# Binding the C-terminal helices of a CopY family regulator

A glutamate stood between two leucines' worth of hydrophobic surface and a run of charged residues on this target, a CopY family transcriptional regulator from unclassified Acidobacteriota. The design facing it was a three-helix minibinder of 67 residues. All structures and outcomes here were computed from models of the interface, and none was measured.

Target sequence: MLTGLWGARWRRAGDPLDGTLGSLERAVMAVVWEQPEVTVRDVHARLTRSVAYTTVMTTLDRLYKKGLVQRTRIGRAFVYSAAQTREELEAAVAGGVLRGLLTNGSGAALPILSNLVEAVGRQDGAVDLLNELEKIVRDKRERMERERKDPS

Starting binder: SNNEELAIDLIIELLEAVVEAKRRGFSKETIRKIREAIREIFDNGHRMSRREMYRIFRDVERAAAAE

Co-folded model of the target and the binder:
């Protein structure tokens, strides 16, 4: 009842990859996620910004070295595909931020937080849930920092 | 422990509720109540009874139903 009543497909608000990928890398990945396979020429033709063909090629090579795209040679060209879905990458980034808070010590090192992050990461719409959880963890960390600096 | 598992399950449902309440334009007061419930279970769930956790969840459910 409670889960079904409130469960929902969600559209993500904002771009959770901002700060992890550069602006051009995000634009290129958006094109890669729209199609099963793309060439450099396909990406160059679909970008809305004016960039050189060689800049697109260098960007795809950089994304390949980061493990964000895969490539296969077909004839004389590489064909690229995403290594992960958009949702998978965004959840991994959001989970990494939360795990970083655990390793940086303050209040966020609670055992339940680690188990909670893993459980939330398995849910549909994990990115939005992890973003909300991050707000709670950051607020708790900030409260504990104020108390440490100004103990009564 | 069984109480930790329940706490995690309820927090997940409450996180889903925050996201849905924001999308549907629920009042800031209702969203705040959902967040407070998450914080209380997160901070105190290790020493709450199952009855206490369900009471918190039901109070949020009633507040959201009034929207």
């Amino acid at each position: 009842m409670l889960t079904g009543l409130w469960g929902a497909r969600w559209r993500r608000a904002g771009d959770p990859l901002d700060g992890t990928l550069g602006s051009l890398e995000r634009a290129v990945m958006a094109v890669v996620w729209e199609q099963p396979e793309v060439t450099v020429r396909d990406v160059h033709a679909r970008l809305t910004r004016s960039v050189a063909y060689t800049t697109v090629m260098t960007t795809l090579d950089r994304l390949y070295k980061k493990g964000l795209v895969q490539r296969t040679r077909i004839g004389r060209a590489f064909v690229y595909s995403a290594a992960q879905t958009r949702e998978e990458l965004e959840a991994a980034v959001a989970g990494g931020v939360l795990r970083g808070l655990l390793t940086n010590g303050s209040g966020a090192a609670l055992p339940i937080l680690s188990n909670l992050v893993e459980a939330v990461g398995r849910q549909d719409g994990a990115v939005d849930l992890l973003n909300e959880l991050e707000k709670i963890v950051r607020d708790k960390r900030e409260r504990m920092e104020r108390e440490r600096k100004d103990p009564s | 422990s069984n109480n930790e598992e329940l706490a995690i399950d309820l927090i997940i449902e409450l996180l889903e509720a925050v996201v849905e309440a924001k999308r549907r334009g629920f009042s800031k007061e209702t969203i705040r109540k959902i967040r407070e419930a998450i914080r209380e279970i997160f901070d105190n769930g290790h020493r709450m009874s199952r009855r206490e956790m369900y009471r918190i969840f039901r109070d949020v459910e009633r507040a959201a139903a009034a929207e």

That glutamate was E132. Binder helix 1 ran along target I112, L116, V120 and L129, while helix 2 faced I136, K140 and R143. Both helices reached E132, and the binder also touched the target's N-terminal segment. Below, residues numbered above 100 are the target's and all others are the binder's. Each trial was compared with the current lead, initially the starting binder.

## Helix 1 and the approach to E132

Trial 1 made I12V+R35I. I12 had rested on target A119, V120 and Q123, and R35 had formed a salt bridge with E132. The variant was predicted to bind far worse than the current lead. No reliable pose emerged, but a shorter side chain at 12 and the missing charge at 35 could both have contributed.

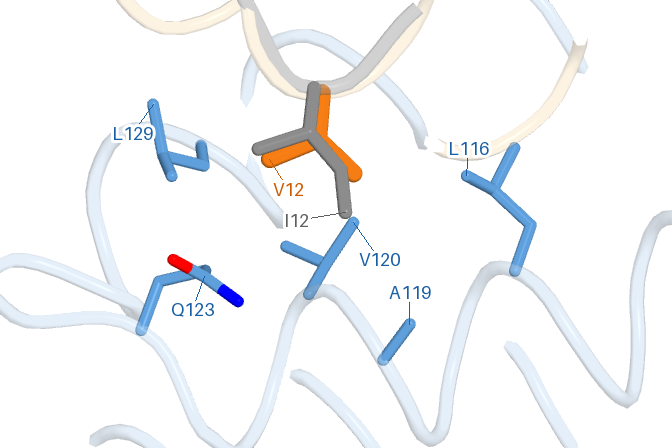
I12V near target A119, V120 and Q123, with the variant laid onto the earlier pose, the old side chain gray, the new one orange and target residues blue. The close-ups each come from a single predicted structure, whose polar contacts are dashed; the text follows the consensus of the predictions, so the two can differ.

In trial 2, I11T+V18H replaced the residues lying against target L116 and E132, respectively. The swap left a much weaker binder in the prediction, with no dependable placement. Both substitutions brought polar groups into close packing, where shedding water may have been costly.

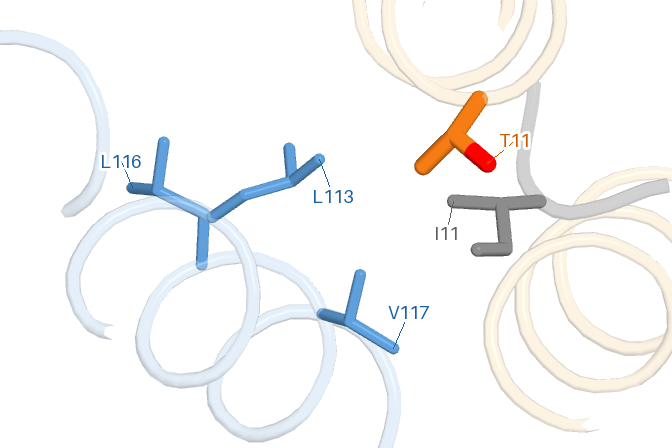
I11T with target L113, L116 and V117.

## Helix 2 beside L110 and K140

Trial 3 combined D9I+F42L+D43W. D9 had no consistent target contact, F42 touched L110, I112, L113, L116 and K140, and D43 paired with K140. Predicted binding improved, and the variant became the current lead.

I9 still had no steady partner and L42 touched L113, while W43 lay against L110, V137 and K140. R35 and R39 also settled onto I136. The broad indole plausibly repaid the lost salt bridge by covering nonpolar surface, although the substitutions were not tested separately.

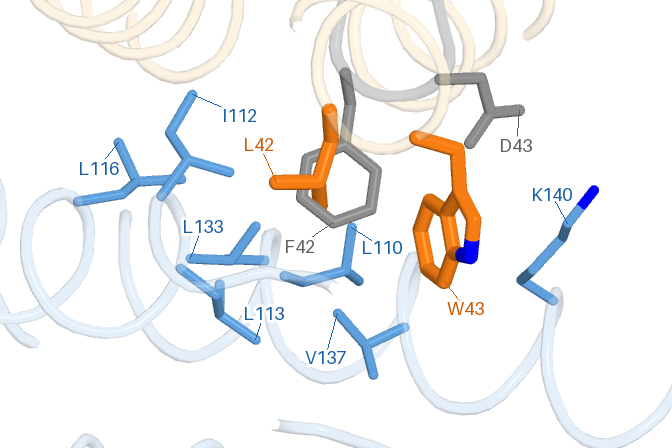
F42L+D43W among target L110, L113, L116, V137 and K140.

## The helix 1 face and its surroundings

Trial 4 introduced E4Q+E16R+R35L. E4 had touched target I112 and hydrogen-bonded to N115, E16 had rested on L129, and R35 had bridged to E132 while touching K135 and I136. Modelled binding deteriorated sharply, and the pose was uncertain. As in trial 1, a hydrophobic residue at 35 could not pair with E132, one possible cause among several.

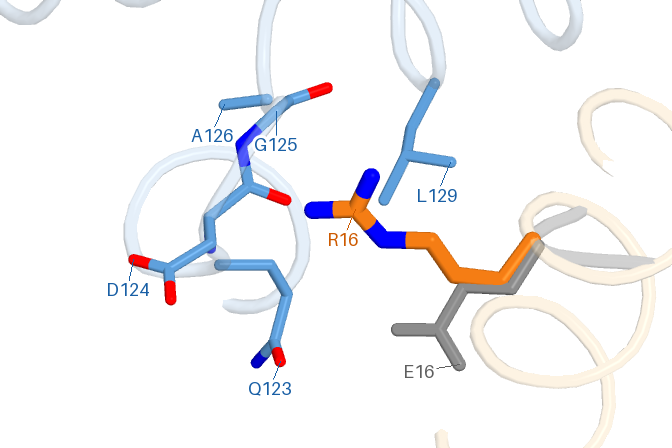
E16R near target Q123 and L129, with the variant laid onto the earlier pose.

Trial 5, N2P+D59N, changed residues in helices 1 and 3 that had no regular target contact. The calculation suggested essentially unchanged binding. Neither replacement gained a partner, consistent with positions outside the interface, and the current lead stayed.

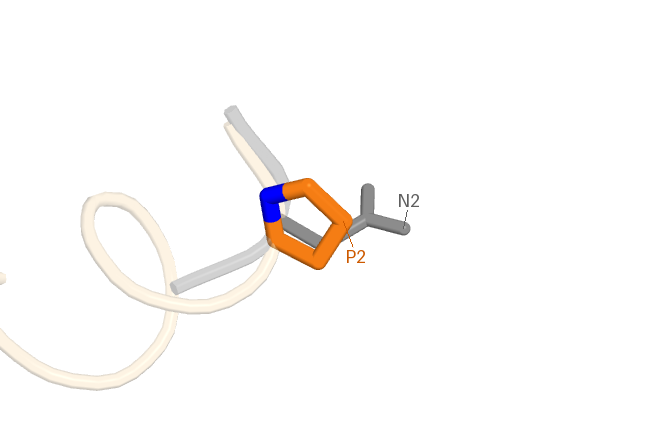
N2P, with no target residue close enough to draw.

Trial 6 made L15M+V18A. L15 had nestled among target L129, E132 and L133, with V18 also against E132. The predicted result was a large loss of affinity, without a trustworthy pose. Flexible methionine and small alanine may have filled this patch less well than the branched originals.

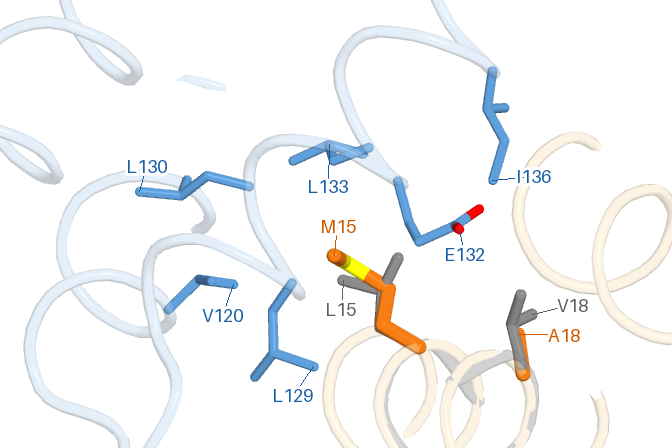
L15M+V18A near target L129, E132 and L133, with the variant laid onto the earlier pose.

In trial 7, I11R+L15F+E16L altered the contact of I11 with target L116, the L15 patch, and the contact of E16 with L129. The variant fell far short of the current lead in predicted binding and could not be placed reliably. A charge beside L116 or a bulky ring at 15 could have disrupted packing.

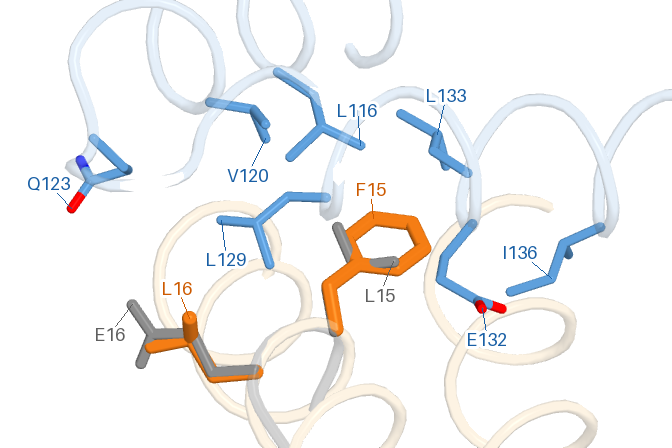
L15F+E16L near target L129, E132 and L133, with the variant laid onto the earlier pose.

## The charged flanks at Q123 and R143

Trial 8 reversed two charges with E16K+R39E. E16 had lain on target L129, while R39 touched I136 and paired with D139 but sat near the like charge of R143. The swap yielded a stronger binder in the model and became the current lead.

K16 kept the L129 contact and added a hydrogen bond to Q123. E39 formed salt bridges with K140 and R143, and R35 no longer sat close to K135. Turning repulsion into attraction at 39 was a likely benefit, though K16 may have shared the credit.

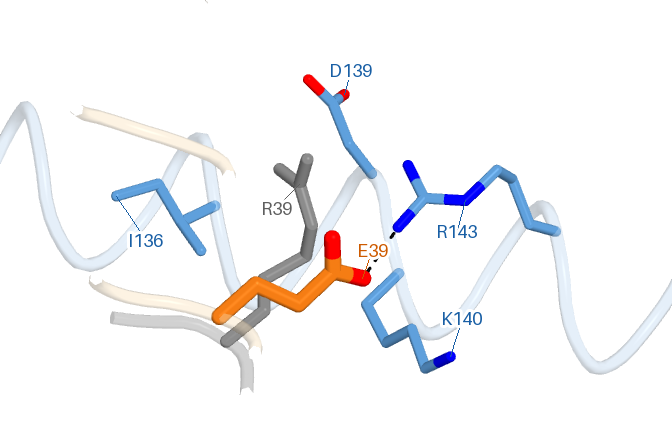
R39E with target I136, D139, K140 and R143.

## Packing from L116 to I136

Trial 9 introduced A7S+I8K+I11M. A7 had only grazed target I112, I8 had covered I112, N115 and L116, and I11 had met L116. Predicted binding held about steady, so the current lead remained.

S7 still brushed I112 and M11 kept L116, but K8 touched only N115, and L15 lost L129. The contacts did not explain why these losses cost so little. Methionine at least preserved the nonpolar character of position 11.

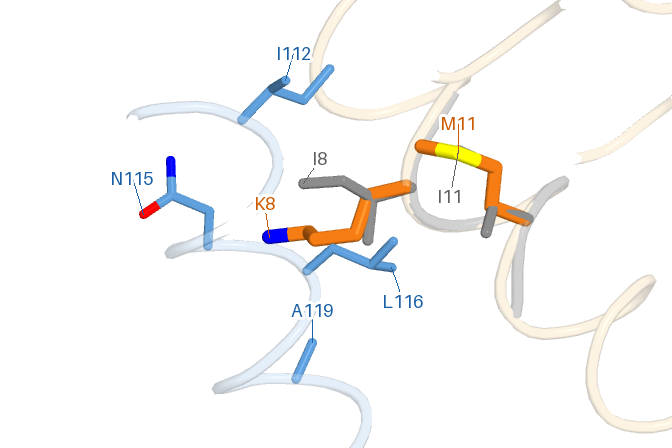
I8K+I11M near target I112, N115 and L116, with the old binder laid onto the new pose.

Trial 10 made V19I+R35G. V19 had touched target D128, and R35 by then bridged to both E132 and D139 while lying on I136. Computed binding dropped steeply, leaving no credible pose. Glycine removed the side chain behind those interactions and may have loosened helix 2, though the effect of I19 was unresolved.

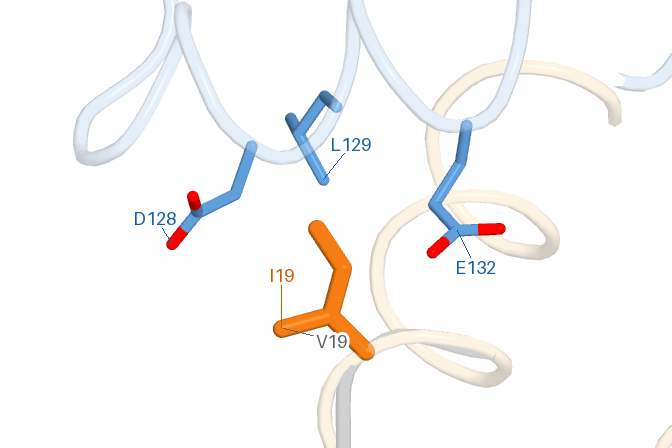
V19I near target D128, L129 and E132, with the variant laid onto the earlier pose.

In trial 11, L15W+I38V+E39S changed the leucine against target L129, E132 and L133, the isoleucine on I136, and the glutamate paired with K140 and R143. The modelling suggested much poorer binding and gave no settled pose. Tryptophan may have crowded its patch, while valine offered less reach and serine no charge.

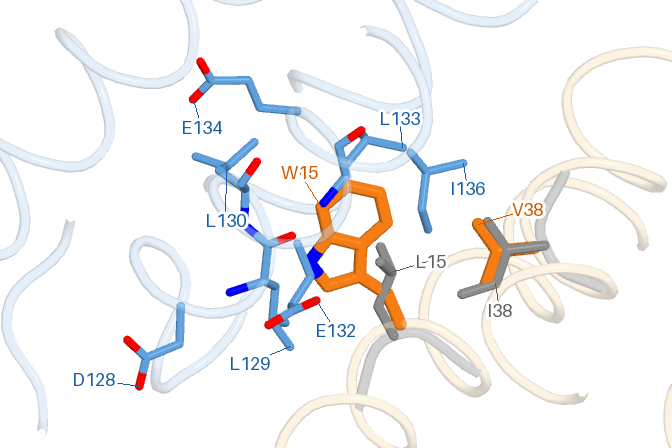
L15W+I38V near target L129, L133 and I136, with the variant laid onto the earlier pose.

## The V137 patch and the middle of helix 1

Trial 12 combined I12V+R32E+W43D. I12 had spanned target A119, V120 and Q123, R32 had no steady partner, and W43 had covered L110, V137 and K140. The variant showed a predicted loss of affinity.

The pose shifted and R35 again neared K135. V12 reached only Q123, E32 stayed unengaged, and D43 regained its salt bridge with K140. That bridge apparently could not offset the nonpolar packing lost at 12 and 43.

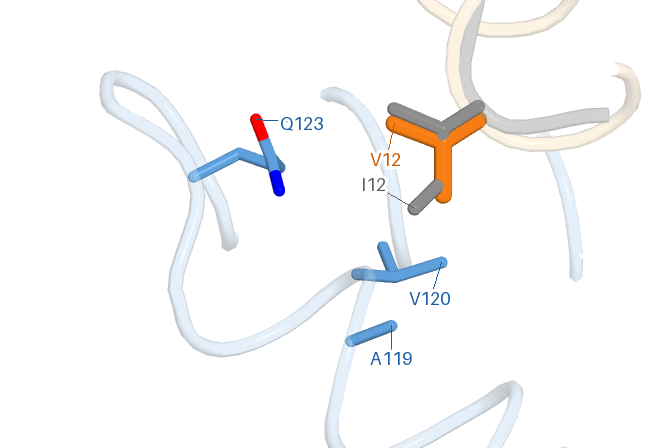
I12V near target A119, V120 and Q123, with the old binder laid onto the new pose.

Trial 13, V18N+W43R, replaced the valine against target E132 and the same tryptophan. Its predicted binding lagged far behind the current lead.

N18 hydrogen-bonded to E132, V19 gained contact with E132, and E39 met I136. However, R43 gave up the tryptophan's packing and put a positive charge near K140. I8 lost I112, L15 lost L129, and R35 lost its bridge to E132. Repulsion and looser packing probably outweighed the new contacts.

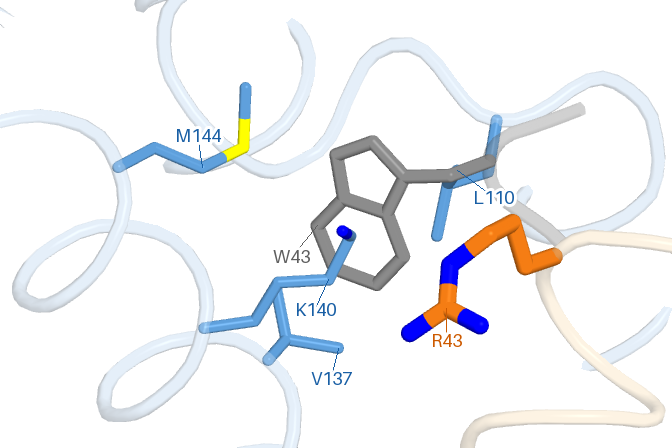
W43R with target L110, V137, K140 and M144.

Trial 14 made E4G+L15R. E4 had engaged target I112 and N115, and L15 had sat against L129, E132 and L133. The resulting binder was expected to be far weaker and had no convincing pose. Despite the nearby E132, arginine probably suited the leucine-lined patch poorly, and glycine could not keep the side-chain contacts of E4.

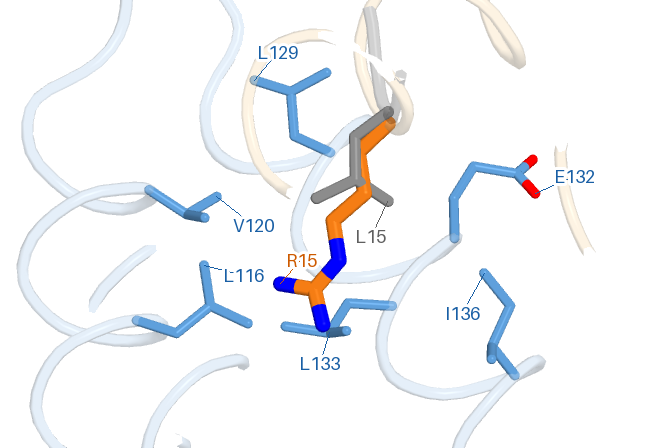
L15R near target L129, E132 and L133, with the variant laid onto the earlier pose.

## Around L110 and L113

Trial 15 restored two starting residues with K16E+L42F. K16 had hydrogen-bonded to target Q123 and touched L129, and L42 now rested on L110. Modelled binding declined.

E16 kept L129 but lost the hydrogen bond, while F42 reached L102, L110, L113, L116 and V137. Wider contact thus did not ensure a better design. The lost bond, or an awkward fit of the ring beside W43, may have been responsible.

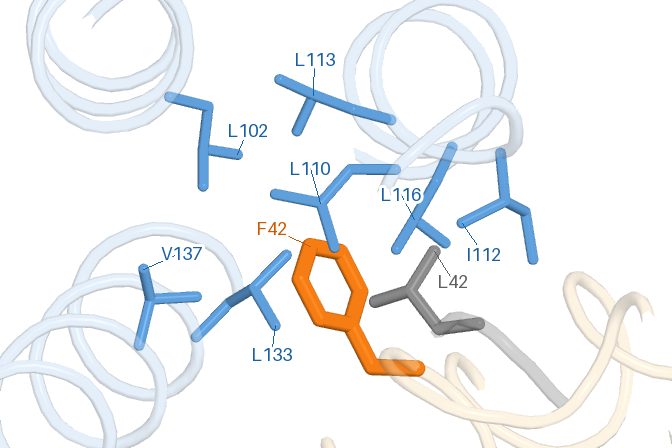
L42F among target L102, L110, L113, L116 and V137.

Trial 16 introduced E39R+L42A. E39 had paired with target K140 and R143, and L42 had lain on L110. Predicted binding deteriorated relative to the current lead.

R39 touched I136 and K140 and bridged to D139, but again faced R143, while R35 neared K135. A42 only skimmed L110, I112 and L113, although W43 gained L113. Renewed repulsion and an underfilled position 42 were both plausible causes.

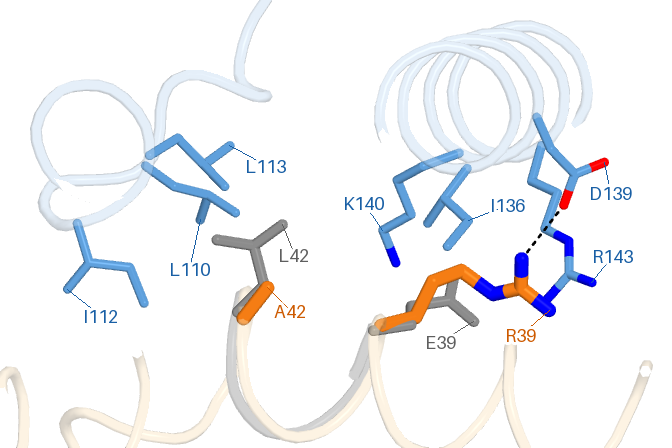
E39R+L42A near target L110, L113, D139, K140 and R143.

## What the target favored

The best design came from trial 8 and carried D9I+E16K+R39E+F42L+D43W. It was predicted to bind far better than the starting binder, with a confidently modelled interface.

Final binder: SNNEELAIILIIELLKAVVEAKRRGFSKETIRKIREAIEEILWNGHRMSRREMYRIFRDVERAAAAE

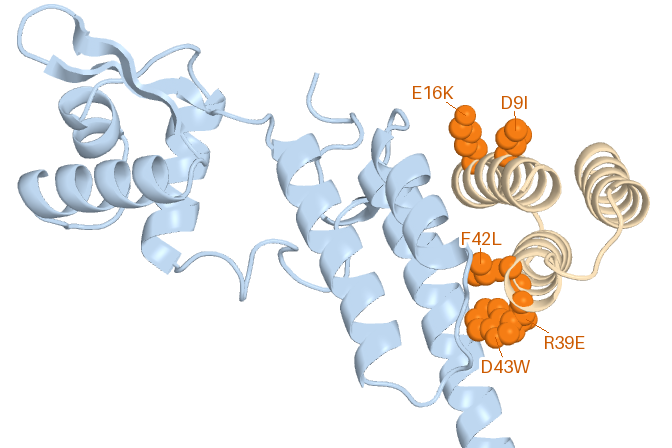
The final complex, with the target pale blue, the binder pale orange and side chains that differ from the start as orange spheres.

Every trial combined substitutions, so preferences at single positions remain inferences. The predictions favored aliphatic residues along helix 1: isoleucine or methionine at 11 against target L116, isoleucine at 12 against V120, leucine at 15 against L129 and L133, and valine at 18 beside E132. On helix 2 they favored I38 on I136, a medium-sized leucine at 42, and tryptophan at 43 across L110, V137 and K140.

Around that core, the models preferred K16 toward Q123, R35 toward E132 and D139, and E39 toward K140 and R143. Positions 2, 7, 8 and 59 tolerated the changes tried. The predictions argued against polar residues at 11 or 18, replacing L15 or R35, shortening I12, a charged residue at 43, and a positive charge facing R143.